# Single substitutions in an antibody Fv designed against a PTS system IIA component

The site on this PTS system IIA component posed a problem of mixed chemistry. Aromatic and aliphatic side chains lay among asparagines, arginines and a glycine-containing loop, so a binder had to cover nonpolar surface while accommodating polar groups that would otherwise bond to water. All structures and outcomes described here were computed, not measured.

Target sequence: MIGIVIVAHGGLAKEYLLAVEHVVGKQDGMRAISIAADCDRPAKQAEICAAADAVDTGGGVVIVTDMFGGSPSNLALNASAREDRRIVYGANLPMLIKLAKSRNAPVQDAVRLSLEAGRKYINSFDGKV

Starting Fv: VH: QVQLVQSGAEVKKPGASVKVSCKAFGYTFTDYLIHWVRQAPGQGLEWVGWILPLSGLTNYAQKFQGRVTMTRDTSISTAYMELSRLRSDDTAVYYCARQGPDFELAQSLAYWGQGTMVTVSS VL: DIQMTQSPSSVSASVGDRVTIACRASQSIYSVLNWYQQRPGKAPQLLIYAASSLQSGVPSRFSGSGSGTDFTLTINSLQPEDFATYYCQQFLNFRATFGGGTKLEIK

This is the structural model for those sequences.
């Protein structure tokens, strides 16, 4: 099964994990890591690596960050630097639910499906009826 | 104010190696990717790779895999690019550049060094 | 790997002209497309990021547009300092590639 690590600012990663589990049930091998503005960056990078290793069962690991660039994605890069690991930047609940439901697929397929779901379910309508 | 200051021009013979330095000022060196980009005389820009200074993790363009090594010394806020087994077609200006600070800017090369001319003469 | 194709490779224009420069990606890069200006003998400078956002200090005569695979840089009312080489560049998957460049010369 694919392991999942969510890395996000403040409480976002934990709340994403709770919301995913509300929809799909408890997810063994899915973890949340908080990034504070004043965090010890070497220690946080090590924490992310350790979490990725702890959820790795041989099926790959997907590390999800809330946005590209700056500290969250840069701190996660080292943990994703293996052939069976991926980093995804930008998250929403449809993307994370699809990822959680795709954990038995090859990692590249799970990422593709998750990105499709995340983009598909962001839309708008005019206020007219 | 973000500034990248590179080492001086180099003249090398084919088969040698060159190591270019890029010293960073005005920001926390370990927070941002440092890219290396080269430009042969009269030619376009060519991406060589990046280094993450916090861990030393690198990503190289396929063309340079096996010949380029990027390192850093965080105690002096300096990144390095070493290119080995030099050929005459490695003659170029070599730039370091830092990724931008936020969201969409972080996917750009927002701050550039002045460039280092490397000449490989046969 | 994502290939970036720029056209034209060079263009001659006069001060006051409107110029457009095209950039095409070999696959969708959404809006993860940057434009750089390089004056002779100088380092490149970031001009536009995220396809259409102007970098701080860039004059409003510059604009970028496009998404997916097709992108355009437009310069309205060319000024003498705009005669330079322009590059597009993508950095979608932590691996950058540049277009071949477009040299803008005075006519």
């Amino acid at each position: 099964m694919i392991g999942i690590v969510i890395v996000a600012h403040g409480g976002l990663a934990k709340e994403y994990l709770l919301a995913v589990e509300h929809v799909v049930g408890k997810q063994d091998g899915m973890r949340a890591i908080s990034i504070a503005a004043d965090c010890d960056r070497p220690a946080k990078q090590a924490e992310i690596c350790a979490a990725a290793d702890a959820v790795d069962t041989g099926g790959g690991v997907v590390i999800v960050t809330d946005m590209f660039g700056g500290s969250p994605s840069n701190l996660a890069l080292n943990a994703s630097a293996r052939e069976d690991r991926r980093i995804v930047y930008g998250a929403n609940l449809p993307m994370l639910i699809k990822l959680a439901k795709s954990r038995n697929a090859p990692v590249q397929d799970a990422v593709r499906l998750s990105l499709e779901a995340g983009r598909k379910y962001i839309n708008s309508f005019d206020g007219k009826v | 104010q973000v500034q990248l200051v590179q080492s001086g021009a180099e003249v090398k013979k084919p088969g040698a190696s060159v190591k270019v330095s890029c010293k960073a000022f005005g920001y926390t060196f370990t927070d941002y990717l440092i890219h290396w980009v080269r430009q042969a005389p009269g030619q376009g820009l060519e991406w060589v790779g990046w280094i993450l200074p916090l861990s030393g993790l690198t990503n190289y363009a396929q063309k340079f895999q096996g010949r380029v090594t990027m390192t850093r010394d965080t105690s002096i806020s300096t990144a390095y690019m070493e290119l080995s087994r030099l050929r005459s077609d490695d003659t170029a200006v070599y730039y370091c550049a830092r990724q931008g600070p936020d969201f969409e800017l972080a996917q750009s090369l927002a701050y550039w060094g002045q460039g280092t001319m490397v000449t490989v003469s046969s | 790997d994502i290939q970036m194709t720029q056209s034209p490779s060079s263009v001659s224009a006069s001060v006051g002209d409107r110029v457009t420069i095209a950039c095409r990606a070999s696959q969708s890069i959404y809006s993860v497309l940057n434009w750089y200006q390089q004056r002779p003998g100088k380092a490149p400078q970031l001009l536009i990021y995220a396809a259409s956002s102007l970098q701080s200090g860039v004059p409003s005569r510059f604009s970028g547009s496009g998404s997916g695979t097709d992108f355009t840089l437009t310069i309205n009312s060319l000024q003498p300092e705009d005669f330079a080489t322009y590059y597009c560049q993508q950095f979608l998957n932590f691996r950058a590639t540049f277009g071949g460049g477009t040299k803008l010369e005075i006519k």

Numbering is sequential along each chain and follows no antibody scheme. Binder residues are marked VH or VL, and unmarked residues belong to the target. Each trial made one substitution in the parent, the best design up to that point.

Trial 1. VH A106G removed the methyl group of a CDR-H3 alanine that rested against target F68 and G69. The variant ranked worse than the parent. Glycine only grazed those residues, which suggested that the methyl supplied useful packing, although added backbone flexibility may also have contributed.

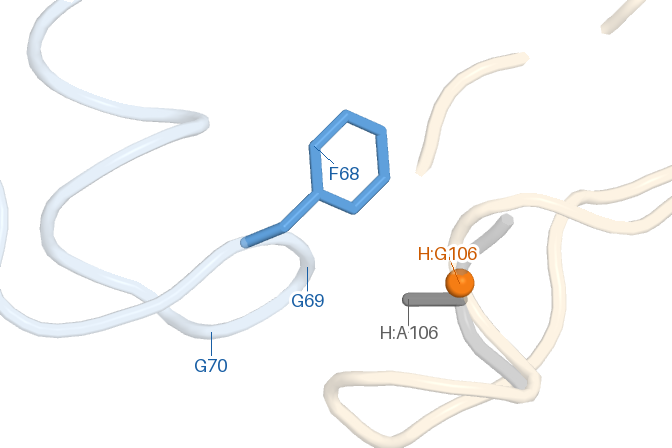
VH A106G is shown beside target F68, G69 and G70, with the old side chain in gray, the new one in orange and target residues in blue. Each close-up shows one of several predicted models, with close polar atoms joined by dashes; the text counts only contacts that most of the models share.

Trial 2. VH S55Q lengthened a small CDR-H2 residue that lay against target N78. The substitution was predicted to weaken binding greatly. The complex could not be modelled with confidence, so the cause was uncertain, but there may have been too little room for glutamine.

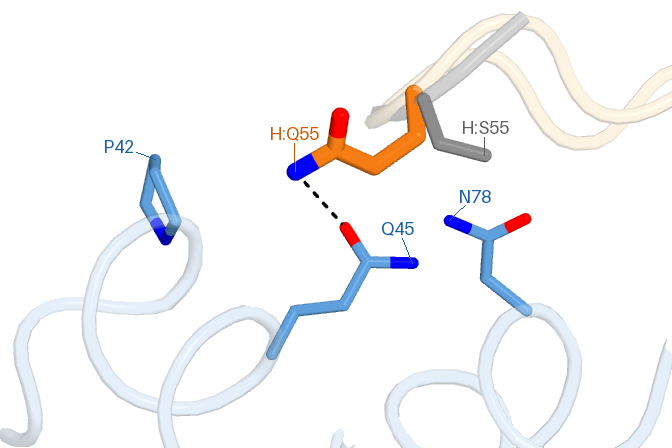
VH S55Q is shown with target P42, Q45 and N78.

Trial 3. VH Q107D put a carboxylate in place of a CDR-H3 glutamine that contacted target F68 and hydrogen-bonded to Y89. This design underperformed the parent in silico. No reliable arrangement emerged for it. A short, charged side chain was plausibly a poor match for aromatic neighbours, which offer little compensation for the water it must shed.

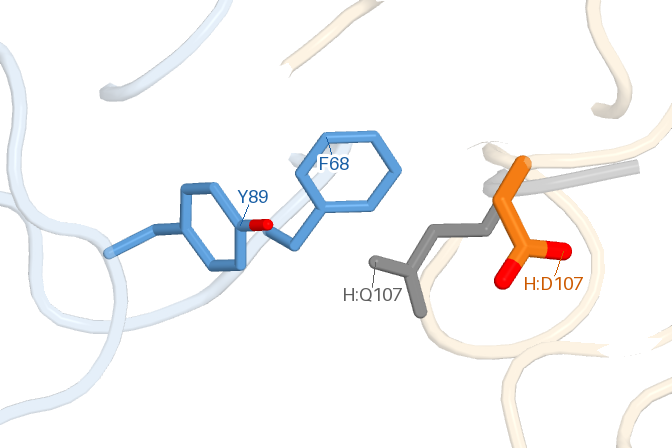
VH Q107D is shown with target F68 and Y89.

Trial 4. VH F103W enlarged the CDR-H3 ring that leaned on target M67. The result ranked worse than the parent. The placement of the tryptophan was uncertain, leaving only the conjecture that an indole was too bulky for the space the phenyl ring had occupied.

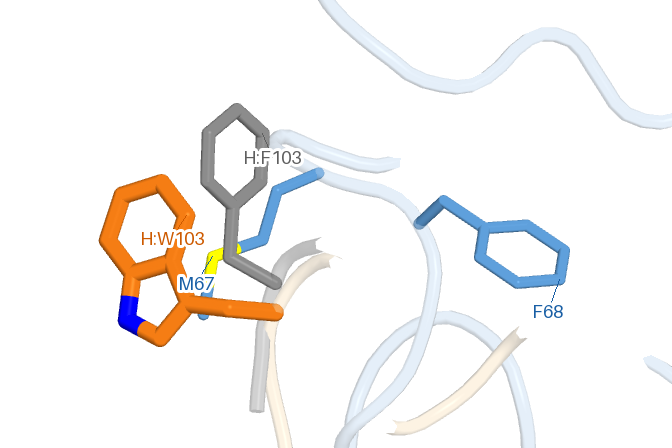
VH F103W is shown with target M67 and F68.

Trial 5. VH L57S exchanged a CDR-H2 leucine, which covered target L77 and A81, for a small polar residue. Binding was predicted to weaken. Serine no longer reached that nonpolar patch and merely brushed N78, so lost hydrophobic packing was the likely cause.

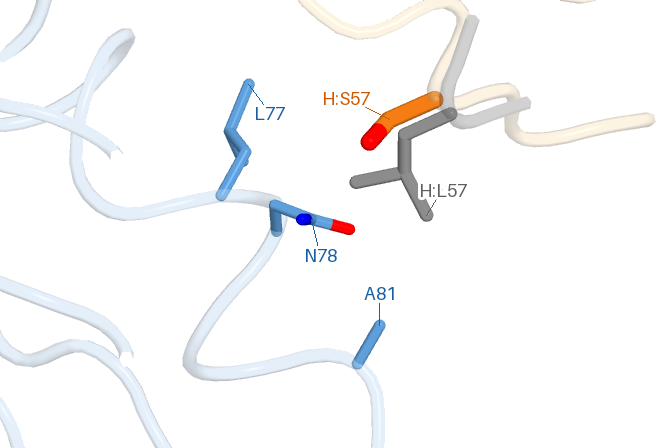
VH L57S is shown with target L77, N78 and A81.

Trial 6. VH Q107K introduced a positive charge where glutamine met target F68 and bonded to Y89. In silico, the variant underperformed the parent. Its contacts could not be assigned reliably. Since charges of both signs had now fared poorly here, the difficulty probably lay in placing any charge against this aromatic surface.

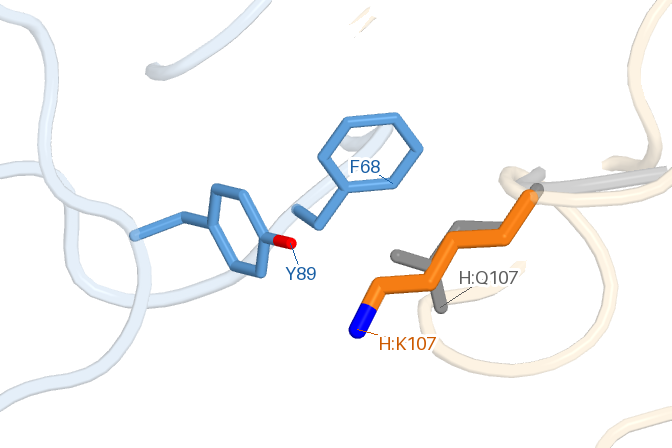
VH Q107K is shown with target F68 and Y89.

Trial 7. VH P101S replaced a CDR-H3 proline that made only glancing contact with target G70. The variant ranked about level with the parent, which was retained. Serine formed no persistent contact with the target, consistent with a position that contributed little directly to the interface.

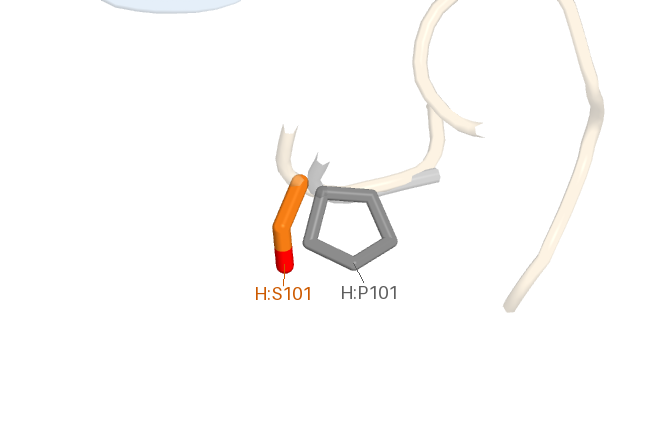
VH P101S is shown with no target residue near enough to be drawn.

Trial 8. VH D31G removed a CDR-H1 side chain that lay along target R41 and formed a salt bridge with it, at a position whose backbone hydrogen-bonded to N74. The change was predicted to weaken binding. No dependable model of the complex was obtained. Loss of the side-chain interaction with R41, or a looser loop, could have been responsible.

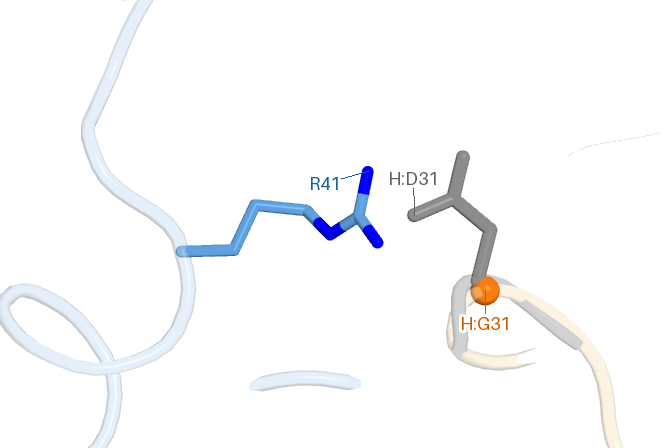
VH D31G is shown with target R41.

Trial 9. VH Y32N placed a small amide at a CDR-H1 position where tyrosine scarcely reached target N74. It ranked worse than the parent. Asparagine remained just as marginal to N74, but elsewhere VL F91 lost its contact with F68 and VL L92 its backbone hydrogen bond to Y89. The tyrosine may therefore have helped indirectly, by supporting the loops or the orientation of the Fv.

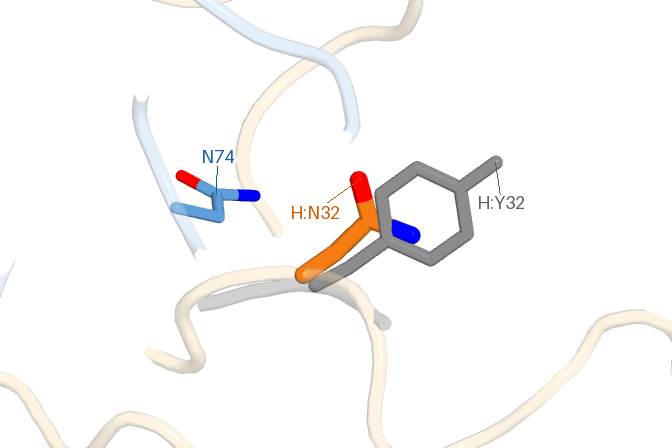
VH Y32N is shown with target N74.

Trial 10. VH D31Q put a neutral amide in place of the aspartate that paired with target R41 and bonded through its backbone to N74. Predicted binding was essentially unchanged, and the substitution was not carried forward. Glutamine lay against R41, hydrogen-bonded to it and preserved the backbone bond to N74. Together with the glycine result, this suggested that a polar side chain engaging R41 mattered more than a formal charge.

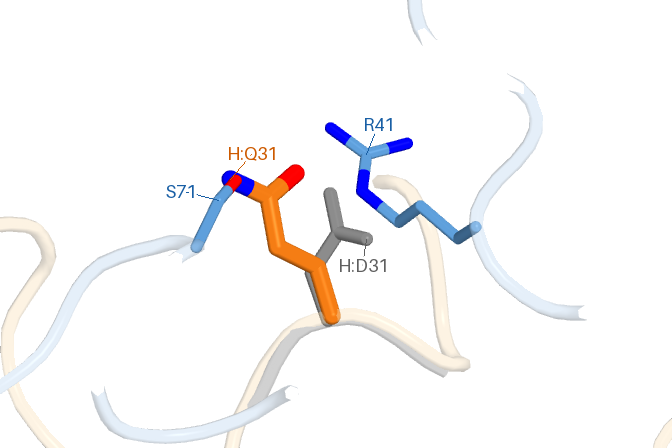
VH D31Q is shown with target R41 and S71.

Trial 11. VH L54H introduced an imidazole where a CDR-H2 leucine nestled against target R41, P42 and Q45. The design underperformed the parent in silico by a wide margin. It yielded no trustworthy binding geometry. Leucine had probably fitted the proline ring and the hydrocarbon portions of the neighbouring polar residues, a surface less suited to a flat, polar ring.

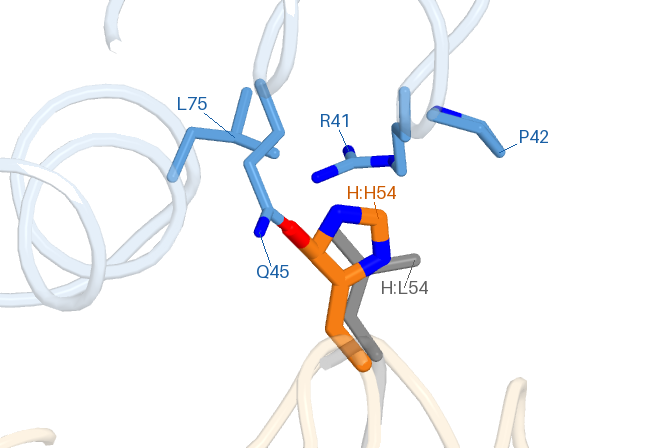
VH L54H is shown with target R41, P42, Q45 and L75.

Trial 12. VH L52Y substituted an aromatic residue for the CDR-H2 leucine that contacted target N74 and L77. The variant outperformed the parent in silico and became the new parent. Tyrosine kept the same partners, while VH Y32 gained contact with G70 and VL F94 lost contact with Y89. The broader ring may have covered this helix more fully, although the contacts alone did not settle the reason.

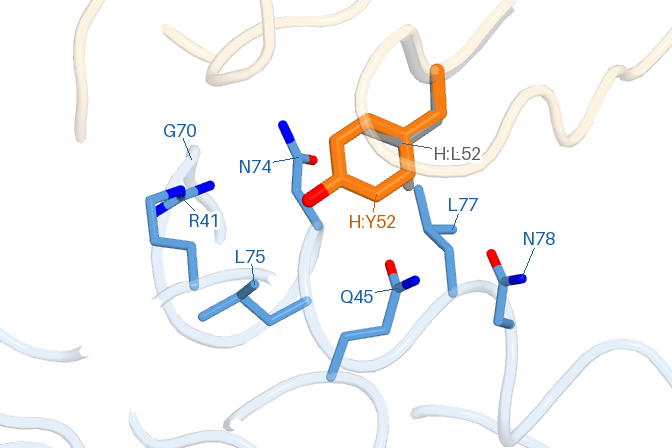
VH L52Y is shown with nearby target residues, including G70, N74, L77 and N78.

Trial 13. VH Q107F placed a phenyl ring where, in the current parent, glutamine touched target F68 and Y89 and hydrogen-bonded to the latter. The substitution was predicted to strengthen binding and was carried forward. Phenylalanine gave up the hydrogen bond but stayed against both aromatic residues. Taken with the aspartate and lysine results, this implied that uncharged, ring-to-ring packing was worth more here than the polar bond.

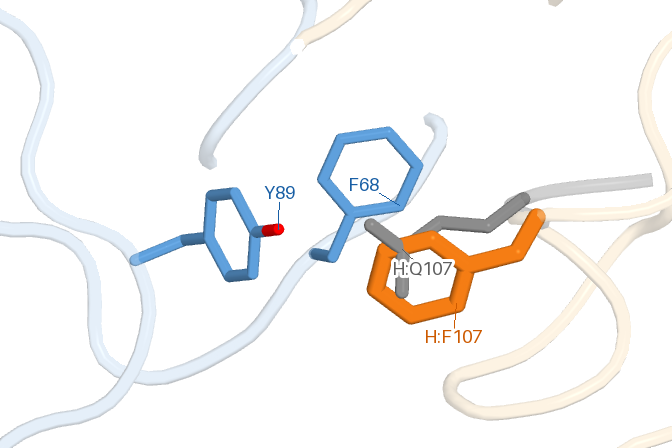
VH Q107F is shown with target F68 and Y89.

Trial 14. VL F94I exchanged a CDR-L3 ring that spanned target F68 and L77 for a branched aliphatic side chain. This variant ranked far worse than the parent. Isoleucine retained F68 but not L77. Although VH L57 gained contact with N78, VH Y32 lost G70, and a backbone hydrogen bond from VH D31 to R41, present in this parent, disappeared. The shorter side chain apparently could not bridge the target's loop and helix, and the Fv may have shifted as a result.

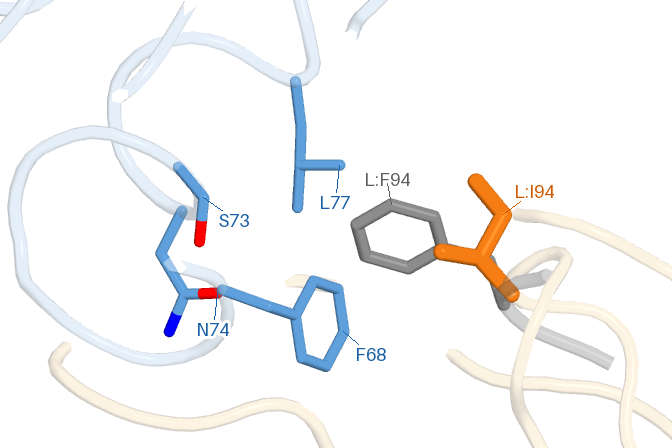
VL F94I is shown with target F68, S73, N74 and L77.

Trial 15. VH Y52R introduced a long cationic side chain in place of the tyrosine, which in this parent lay on target N74 and L77 and hydrogen-bonded to the N74 backbone. Binding was predicted to weaken sharply. The arginine could not be located with confidence. Loss of ring packing, and a positive charge near L77 and R41, were plausible causes.

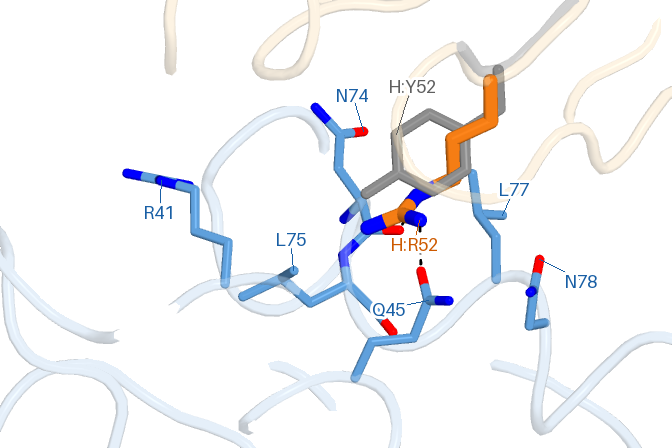
VH Y52R is shown with nearby target residues, including R41, N74, L77 and N78.

Trial 16. VL F94Y added a hydroxyl to the ring that contacted target F68 and L77. The design ranked better than the parent and replaced it. Tyrosine preserved that packing and formed hydrogen bonds to S73 and N74, involving both their backbone and their side chains. The gain most likely came from satisfying these polar groups while keeping the ring's reach across the nonpolar surface.

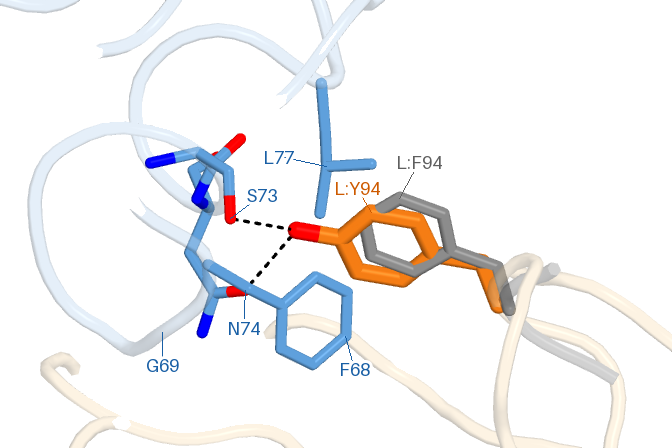
VL F94Y is shown with target F68, G69, S73, N74 and L77.

The best design overall carried VH L52Y, VH Q107F and VL F94Y. It ranked far better than the starting Fv, and its interface was predicted with confidence.

Final Fv: VH: QVQLVQSGAEVKKPGASVKVSCKAFGYTFTDYLIHWVRQAPGQGLEWVGWIYPLSGLTNYAQKFQGRVTMTRDTSISTAYMELSRLRSDDTAVYYCARQGPDFELAFSLAYWGQGTMVTVSS VL: DIQMTQSPSSVSASVGDRVTIACRASQSIYSVLNWYQQRPGKAPQLLIYAASSLQSGVPSRFSGSGSGTDFTLTINSLQPEDFATYYCQQFLNYRATFGGGTKLEIK

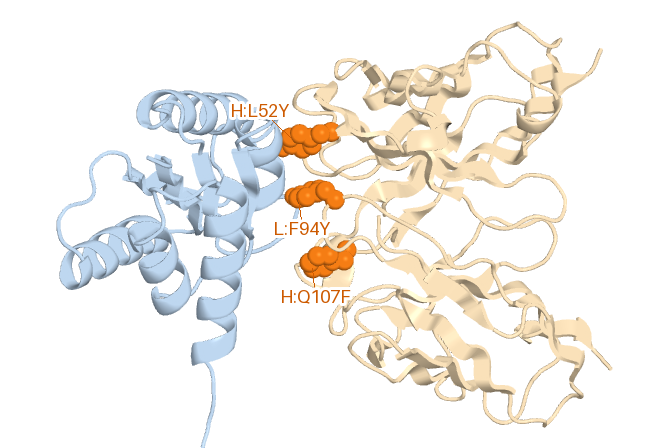
The final complex is shown with the target in pale blue, the binder in pale orange and the side chains that differ from the start as orange spheres.

Against this target, the predictions favored aromatic side chains over the surface formed by F68, N74, L77 and Y89: phenylalanine at VH 107, and tyrosine at VH 52 and VL 94, the last with its hydroxyl within reach of S73 and N74. Around these, they favored keeping leucine at VH 54 against R41, P42 and Q45, leucine at VH 57 against L77 and A81, and phenylalanine at VH 103 against M67. The small VH S55 and VH A106 and the ring of VH Y32 were also preferred to the single alternative tried for each. Either aspartate or glutamine served at VH 31 as a partner for R41, and VH 101 tolerated serine. The predictions disfavored charge at VH 107, arginine at VH 52, polar replacements for the leucines at VH 54 and VH 57, added bulk at VH 55 or VH 103, glycine at VH 31 or VH 106, and loss of the ring at VH 32 or VL 94.